Designing a nanobody against a bacterial DUF1499 domain-containing protein

Target, a bacterial DUF1499 domain-containing protein: MGLLDKFQTHVQTDDSHKNEALRTRYVAASPTAVLTWLSEQIQLAGQTVRRVDADRGEVAFTGDGWDALATVVQVDGGRTAVDFTLNREQMLGPDLGQIVNIYYEALQSKFPLRAIGNQSVER

Starting nanobody, numbered sequentially along the chain: QLQLVESGGGLVQAGGSMRLSCAASGSNSNDLIGWHRQAPGKQRELVAAIQGGLAAYDDSVKGRFTISRDNTKNTVYLQMNSLKVEDTAVYYCARFDLDNSSVDTYWGQGTQVTVSS

A model of the two together, with the target as the first chain:
């Protein structure tokens, strides 16, 4: 448990993030399938879905003391990119990166994973 | 320019107290500043950090160490009480720039703390 993670108020995933757990996941599923599944997972986690925007591929949601935006973008005919941006106002609080990791692990359990960031994954 | 200068280290008997100071010229109250320590043959470990008047501690020092900041002097303190031989280390003041879970660290030169039995 990193002491500095308690001071982190903003986390954003991307392809080149230094922490592999926070690199963009690419899955073999339609954006619609991912959005629908993700909305259900957020509710099962006891968090609140604020908005689902299928045209933009977005799910806005909130937890206790933090807010999040998930983005779901079709990259090509076989892959959909899933990214998260989390924020909280309070300087000390939950490990936002761990929240993302929980969702990425659930995503990888549900849909075939094709890449993590710039690194292709075989099965 | 940011400069970090530690002072206050030395020799102390187990059970004793010591206060370390970190003169953090070029910093402000919103900077995240903390203390690492490195014992011989061990990795450097963060023991306490402070930002905006809020402090967090490693479990190994909680209840014994207190980090504080005097904004008028731009100085961060580490009050160490109930010292143990295991607390023997070089203590480093550091500023941490967090950006999306990426950490850039700016180190001081360190001050030796030796706890004798």
């Amino acid at each position: 448990m990193g002491l500095l993670d308690k001071f982190q108020t903003h986390v954003q995933t991307d392809d080149s993030h230094k922490n592999e757990a926070l690199r963009t996941r690419y899955v073999a599923a339609s954006p619609t399938a991912v959005l629908t599944w993700l909305s259900e997972q957020i509710q099962l986690a006891g968090q609140t879905v604020r908005r689902v925007d299928a045209d933009r591929g977005e799910v806005a949601f909130t937890g206790d003391g933090w807010d999040a935006l998930a983005t779901v973008v079709q990259v090509d005919g076989g892959r959909t990119a899933v990214d998260f941006t989390l924020n909280r106002e309070q300087m000390l609080g939950p490990d936002l990166g761990q929240i993302v990791n929980i969702y990425y692990e659930a995503l990888q359990s549900k849909f075939p994973l094709r890449a993590i960031g710039n690194q292709s994954v075989e099965r | 320019q940011l400069q970090l200068v530690e002072s206050g280290g030395g020799l102390v008997q187990a059970g004793g107290s010591m206060r370390l100071s970190c003169a953090a010229s070029g910093s402000n109250s919103n900077d995240l500043i903390g203390w690492h320590r490195q014992a011989p043959g061990k990795q450097r470990e963060l023991v306490a950090a402070i930002q905006g008047g809020l402090a967090a501690y490693d479990d190994s020092v909680k209840g014994r160490f207190t980090i504080s900041r005097d904004n008028t002097k731009n100085t961060v303190y580490l009050q160490m009480n109930s010292l143990k031989v295991e607390d023997t280390a070089v203590y480093y003041c550091a500023r941490f720039d967090l950006d999306n879970s990426s950490v850039d660290t700016y180190w001081g030169q360190g001050t030796q703390v030796t706890v004798s039995s």

All structures and effects on binding described here are computed predictions, not laboratory measurements.

1. The first candidate carries A55V in CDR2, where the binder's Ala55 only grazes target Leu92. Computed binding goes down, and the starting design remains the running best. The variant has no reliable placement on the target. A branched side chain may suit this loop poorly, but the contacts do not explain the loss.

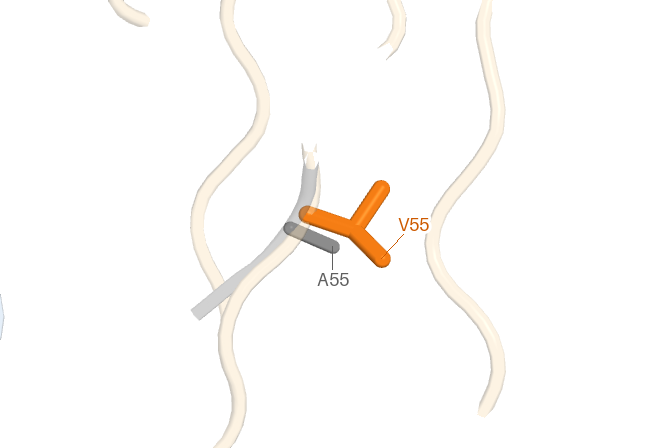
The A55V swap, with the old side chain gray and the new one orange; target residues, blue in close-ups, are too distant to appear here. Dashes in these pictures mark polar contacts in a single prediction; the text goes by what most predictions agree on, which may be fewer bonds.

2. F96S replaces a CDR3 phenylalanine that rests against Leu4 in the target's N-terminal helix. The modelled interaction gets stronger, making this the running best. Ser96 still touches Leu4, although binder Ser102 loses its hydrogen bond to target Lys18. Since a much smaller residue keeps the contact, the ring may have been too bulky for this spot.

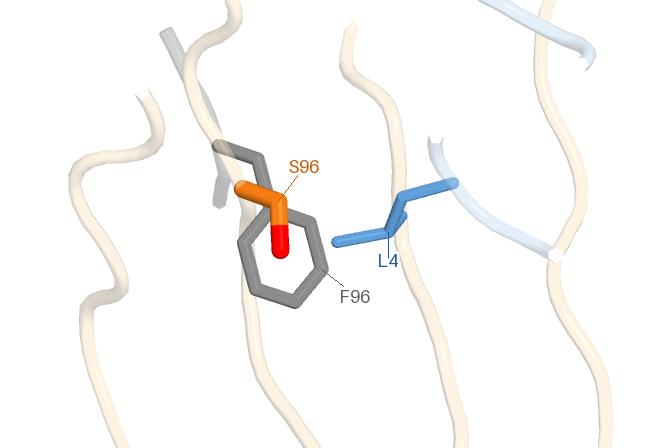
F96S beside target Leu4.

3. A49M+I50M+L98N changes residues around target Phe7. In CDR2, Ala49 lies against that ring and Ile50 brushes it, while Leu98 in CDR3 contacts target Phe7 and Gln8. Computed binding goes down sharply, and the swaps are discarded. No dependable bound arrangement emerges. Crowding by methionine or the loss of leucine's nonpolar surface could be responsible, but their effects cannot be separated.

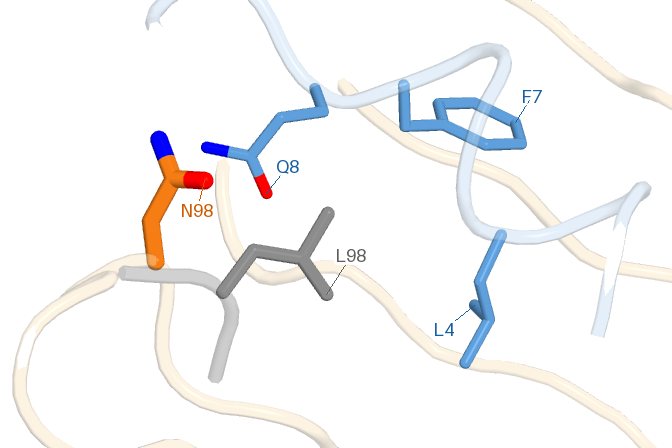
L98N laid onto the earlier design's pose, with target Leu4, Phe7 and Gln8.

4. In L32M+V103F, both swaps face the target helix: Leu32 of CDR1 touches its Leu4 and Phe7, and Val103 of CDR3 touches its Leu4. The modelled interaction is far weaker than that of the running best, which stays in place. The candidate cannot be positioned with confidence. Both new residues are hydrophobic, so the difficulty probably lies in size or shape.

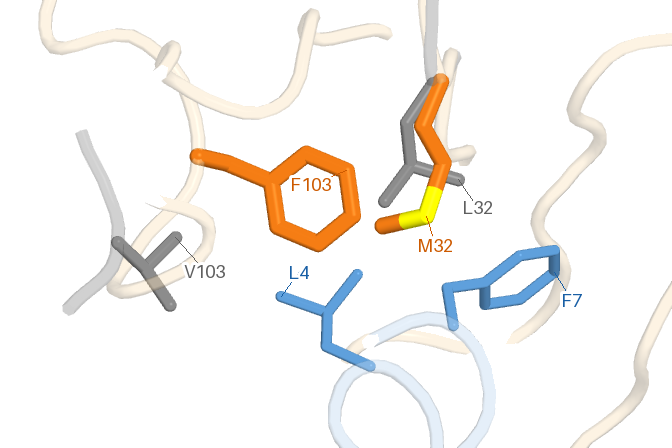
L32M+V103F overlaid on the earlier pose, near target Leu4 and Phe7.

5. L54F+S101Y introduces two aromatic rings. Leu54 in CDR2 contacts target Leu92, and Ser101 in CDR3 hydrogen-bonds through its backbone to target Gln8. Computed binding goes up, and both swaps are carried forward. Phe54 reaches target Met91 as well as Leu92. Tyr101 keeps the backbone bond, lies against target Asp5, Gln8, Val11, Leu22 and Gly97, and hydrogen-bonds to Asp95 and the backbone of Leu96 and Gly97. Its ring and hydroxyl plausibly suit this mixed polar and nonpolar surface, though Phe54 may share the credit.

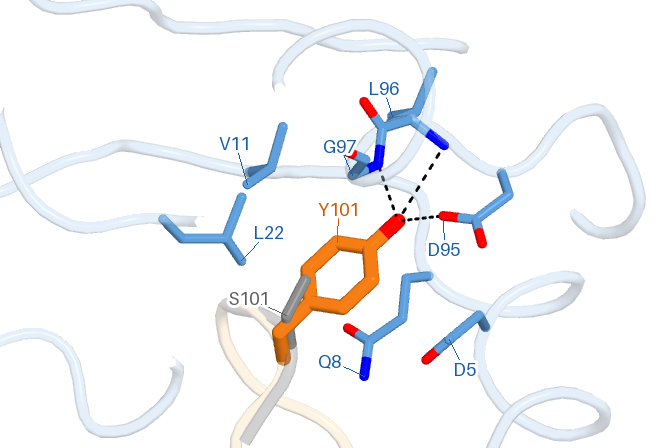
S101Y among target Asp5, Gln8, Val11, Leu22, Asp95, Leu96 and Gly97.

6. The next candidate is Y57F+N100Y. Tyr57 in CDR2 scarcely reaches target Leu3. Asn100 in CDR3 lies along the target strand of His10, Val11 and Gln12, hydrogen-bonding to the Gln12 backbone and, through its own backbone, to target His17. The modelled interaction gets much weaker, so neither swap is kept. No convincing complex is predicted. Tyrosine probably cannot reproduce the compact amide's fit against the strand, although Y57F may also contribute.

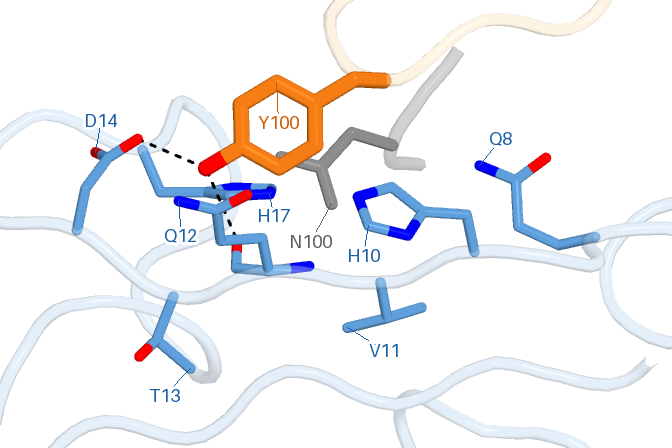
N100Y with target Gln8, His10, Val11, Gln12 and His17.

7. L32H+N100L+Y101R alters the CDR1 contact with target Leu4 and Phe7, the asparagine bonded to the target strand, and the tyrosine spread over target Asp5, Gln8 and their surroundings. Computed binding goes down steeply, leaving the running best unchanged. The binder's position becomes uncertain. Any swap could be at fault: histidine brings polarity to a nonpolar contact, leucine has no side-chain hydrogen bonding, and arginine replaces a ring with a flexible, charged chain.

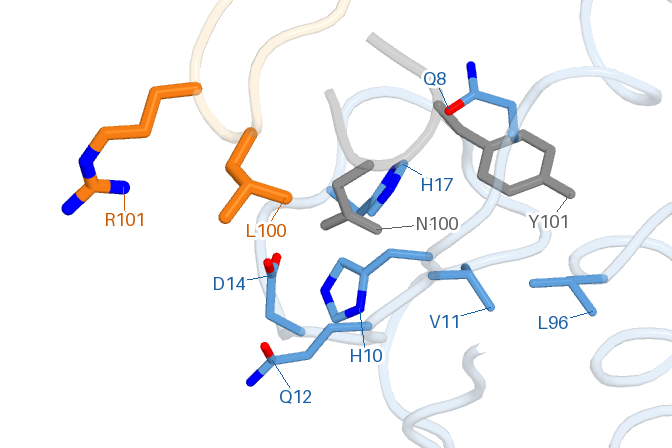
N100L+Y101R superimposed on the earlier pose, near target Gln8, Val11, Gln12, His17 and Leu96.

8. D99N+Y101P pairs two CDR3 swaps. Asp99 makes only glancing contact with target Gln8, whereas Tyr101 has broad side-chain contacts and a backbone hydrogen bond to Gln8. The result is a much weaker modelled interaction, and the pair is dropped. There is no trustworthy pose to inspect. Proline is the likelier cause, as it removes the aromatic ring, restricts the loop and lacks a backbone NH, but it is not tested alone.

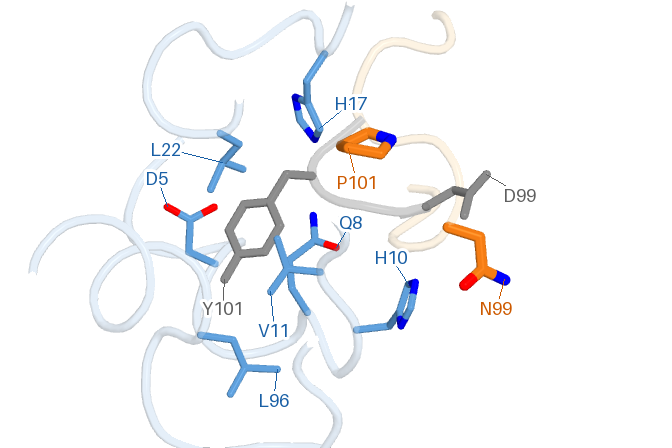
D99N+Y101P laid onto the earlier pose, with target Asp5, Gln8, Val11, His17 and Leu22.

9. G52F adds a ring at a CDR2 glycine that just brushes target Met91. Computed binding goes down, and the running best keeps its glycine. Phe52 does settle against Met91, so an added contact need not be an improvement. The loop may depend on glycine's small size or backbone freedom.

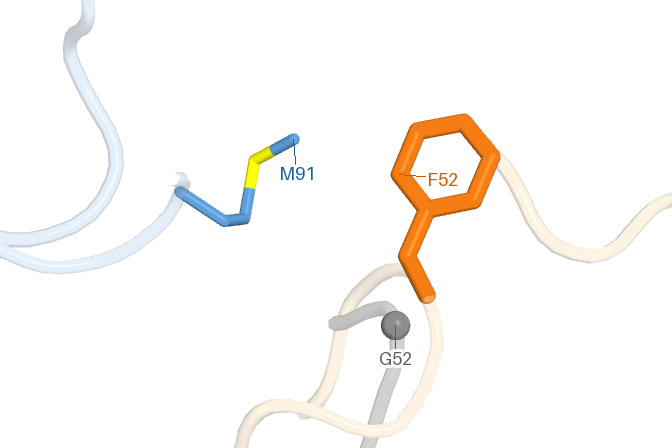
G52F beside target Met91.

10. S29I+S102D changes Ser29 in CDR1, which has no consistent target contact, and Ser102 in CDR3, which skims target Gln8 and Lys18. The modelled interaction gets stronger, and the candidate becomes the running best. Asp102 lies against Lys18 and forms a salt bridge with it, while Ile29 still finds no steady partner. Charge pairing is the likely explanation, though an indirect effect of Ile29 is possible.

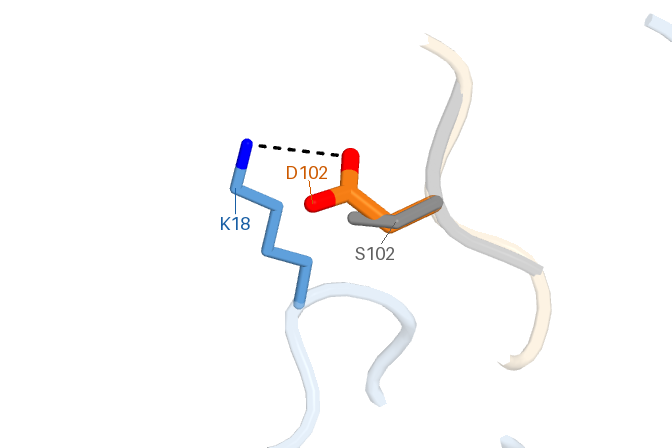
S102D beside target Lys18.

11. N28T+Q51R combines a swap at Asn28, a CDR1 residue without lasting target contact, with one at Gln51, which touches target Phe7 and Met91 from CDR2. Computed binding goes down a long way, and the pair is set aside. The prediction settles on no clear pose. Arginine may fit badly in these surroundings, or threonine may disturb CDR1.

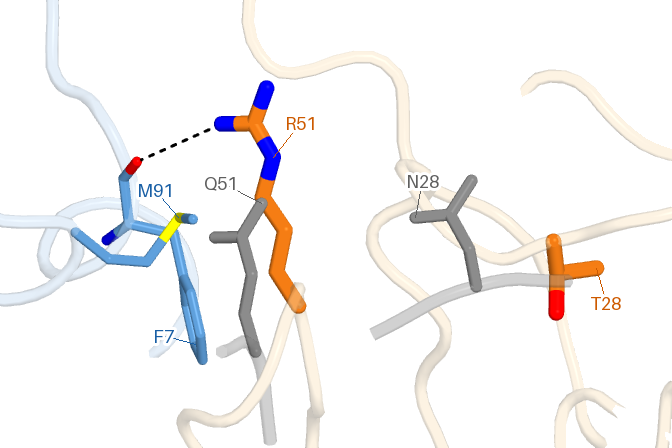
N28T+Q51R, with target Phe7 and Met91.

12. F54N+Y101G replaces both rings introduced in candidate 5: Phe54, on target Met91 and Leu92, and Tyr101, on the surface around target Gln8. The modelled interaction gets weaker, so both rings stay. Asn54 touches only Leu92, and Gly101 hardly reaches target Gln8 and His17. Binder Leu98 gains contact with target Leu4, but apparently this cannot offset the lost packing.

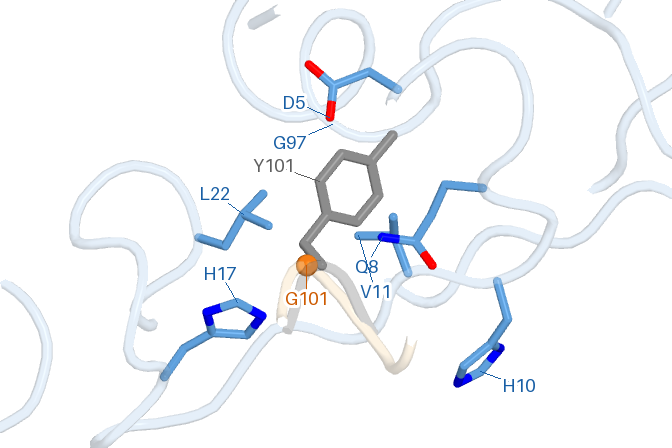
Y101G with target Asp5, Gln8, Val11, His17, Leu22 and Gly97.

13. A49E+L98N+V103M acts on the binder surface facing the helix, where Ala49 meets target Phe7, Leu98 meets Phe7 and Gln8, and Val103 meets Leu4. Against the running best, computed binding goes down markedly, and none of the swaps is retained. No reliable complex is obtained. Charged or polar groups probably suit this hydrophobic patch poorly. L98N also appears in candidate 3, which casts suspicion on it without isolating it.

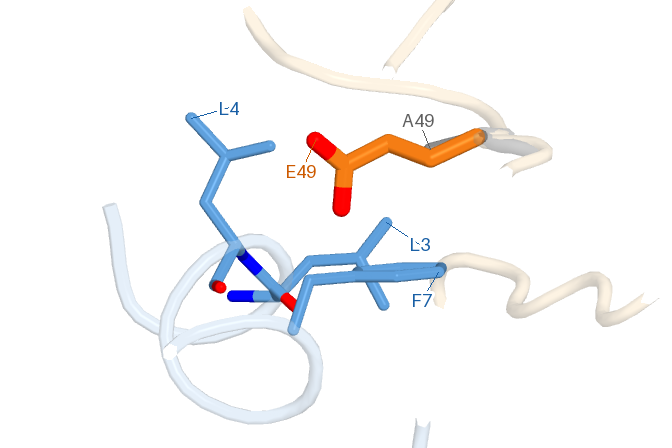
A49E overlaid on the earlier pose, near target Leu3, Leu4 and Phe7.

14. I50E+Q51R+S96I changes binder Ile50, which brushes target Phe7, Gln51, which contacts target Phe7 and Met91, and Ser96, which touches target Leu4. Computed binding goes up, and all three swaps enter the running best. Arg51 keeps glutamine's partners, adds target Thr9 and hydrogen-bonds to the Phe7 backbone. Glu50 remains marginal, and Ile96 rests on Leu4, perhaps offering nonpolar surface without a ring's bulk. Binder Phe54 trades target Leu92 for Lys6 and Phe7, and Asn100 gains a backbone hydrogen bond to target Gln8. Binder Leu32 loses Leu4, and Tyr101 loses its bond to target Asp95. Since Q51R also features in candidate 11, its value may depend on the accompanying swaps, and the credit belongs to the combination.

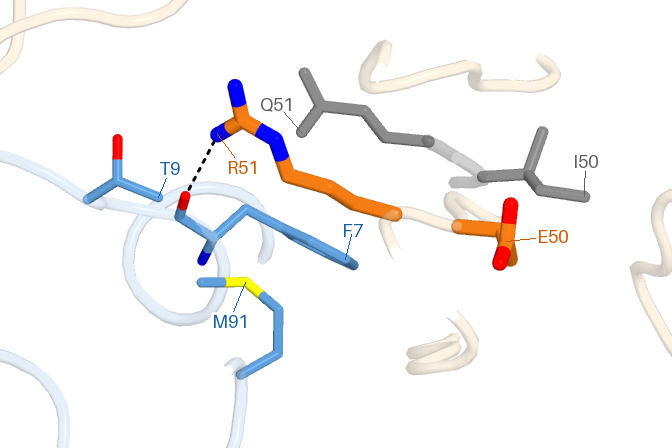
I50E+Q51R with target Phe7, Thr9 and Met91.

15. Y101D+D102Y exchanges two CDR3 neighbours. In the running best, Tyr101 now lies against target Met1, Asp5, Gln8, His17, Lys18, Asn19 and Leu22, while Asp102 pairs with Lys18. The modelled interaction gets far weaker, and the exchange is rejected. Asp101 hydrogen-bonds to Gln8 and Asn19 and touches His17, but sits near the like charge of Asp5. Tyr102 has no steady partner, and some CDR1 and CDR2 contacts rearrange. Repulsion, reduced packing and the missing salt bridge probably add together.

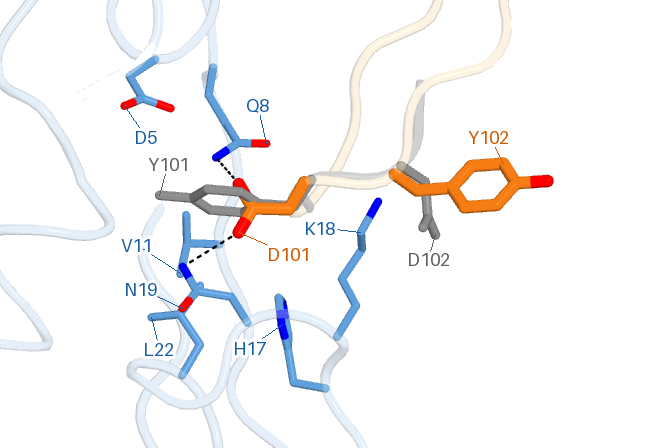
Y101D+D102Y near target Asp5, Gln8, His17, Lys18 and Asn19.

16. Y101L changes only the binder tyrosine that spans target Asp5, Gln8 and the loop around His17. Computed binding goes down sharply, so Tyr101 stays. The variant cannot be placed reliably. This single swap shows that the position matters in the prediction, and suggests that a hydrophobic side chain is not enough without tyrosine's reach, flat ring or hydroxyl.

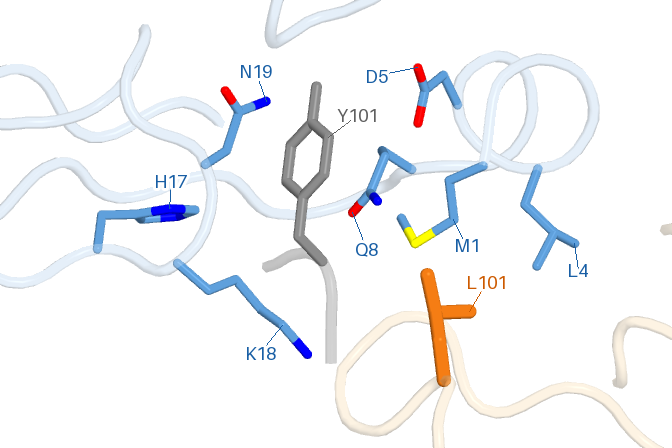
Y101L superimposed on the earlier pose, with target Met1, Asp5, Gln8, His17, Lys18 and Asn19.

17. L98V+Y101I+D102Y alters the CDR3 leucine touching target Leu4, Phe7 and Gln8, the tyrosine between the target's helix and its His17 loop, and the aspartate paired with target Lys18. A much weaker modelled interaction follows, and the running best stands. No credible pose is found. Losing both ring and charge is a plausible cause, consistent with candidates 15 and 16, while the effect of the shorter valine is unresolved.

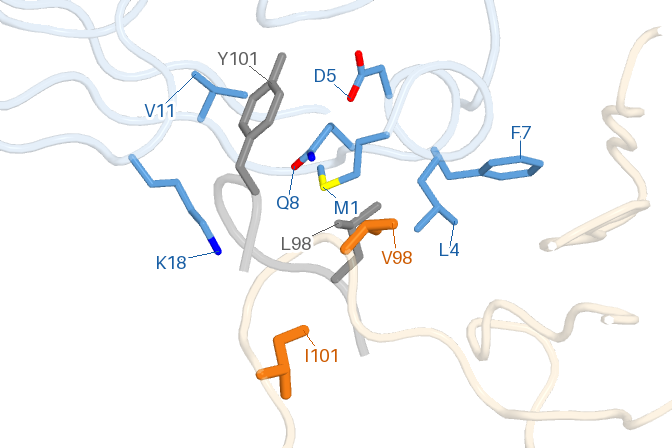
L98V+Y101I laid onto the earlier pose, near target Leu4, Asp5, Phe7, Gln8 and Lys18.

18. A56P+L98P places prolines at Ala56 in CDR2, which touches target Phe7, and Leu98 in CDR3, which touches target Leu4, Phe7 and Gln8. Computed binding goes down greatly, and neither is kept. Pro56 contacts target Leu3 and Phe7, while Pro98 loses Leu4 but gains a backbone hydrogen bond to Gln8. The binder shifts: its Asp99 engages target Gln8 and Thr9, Ala49 leaves Phe7, Arg51 loses its bond to the Phe7 backbone, and Phe54 moves from target Met91 to Leu92. The rigid prolines may force a less favorable fit.

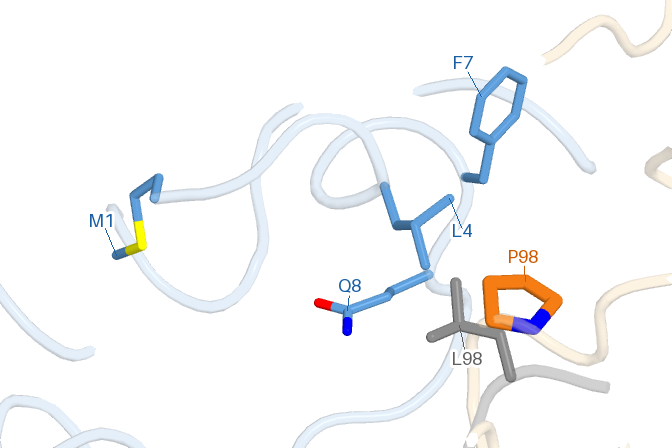
L98P with target Met1, Leu4, Phe7 and Gln8.

The best design overall is candidate 14, which carries S29I+I50E+Q51R+L54F+F96I+S101Y+S102D relative to the start. Its modelled interaction is far stronger than that of the starting nanobody, and its interface is confidently predicted.

Final sequence: QLQLVESGGGLVQAGGSMRLSCAASGSNINDLIGWHRQAPGKQRELVAAERGGFAAYDDSVKGRFTISRDNTKNTVYLQMNSLKVEDTAVYYCARIDLDNYDVDTYWGQGTQVTVSS

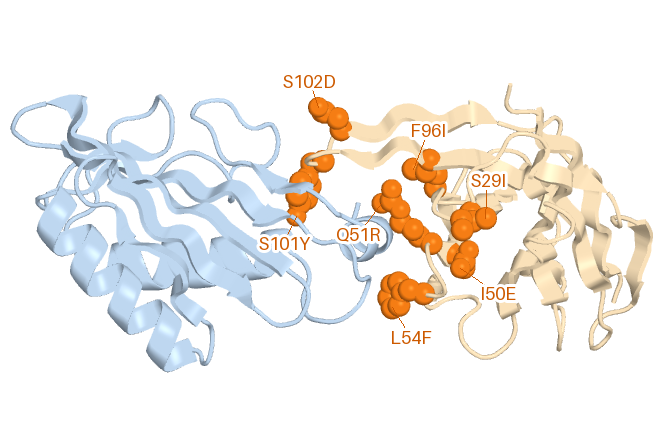
The whole final complex, with the target pale blue, the binder pale orange and side chains that differ from the start as orange spheres.

The predictions favor a closely fitted nonpolar surface over target Leu3, Leu4 and Phe7, supplied by binder Leu32, framework Leu46, Ala49, Ala56, Ile96, Leu98 and Val103. At position 96, serine does better than phenylalanine, and isoleucine works within the best combination. Beside this patch, binder Phe54 and Arg51 cover target Phe7 and Met91, with arginine favored only in the company of Glu50 and Ile96.

Along CDR3, the predictions favor a small amide at position 100 to hydrogen-bond with the target strand, tyrosine at 101 to cover the mixed surface around target Gln8, and an acidic residue at 102 to pair with target Lys18.

They disfavor replacing binder Tyr101, whether with an aliphatic residue or with a negative charge near target Asp5, and adding bulk at binder Gly52 or Ala55. Combined swaps also argue, less directly, against polar groups, larger side chains or prolines in the nonpolar surface that covers the helix.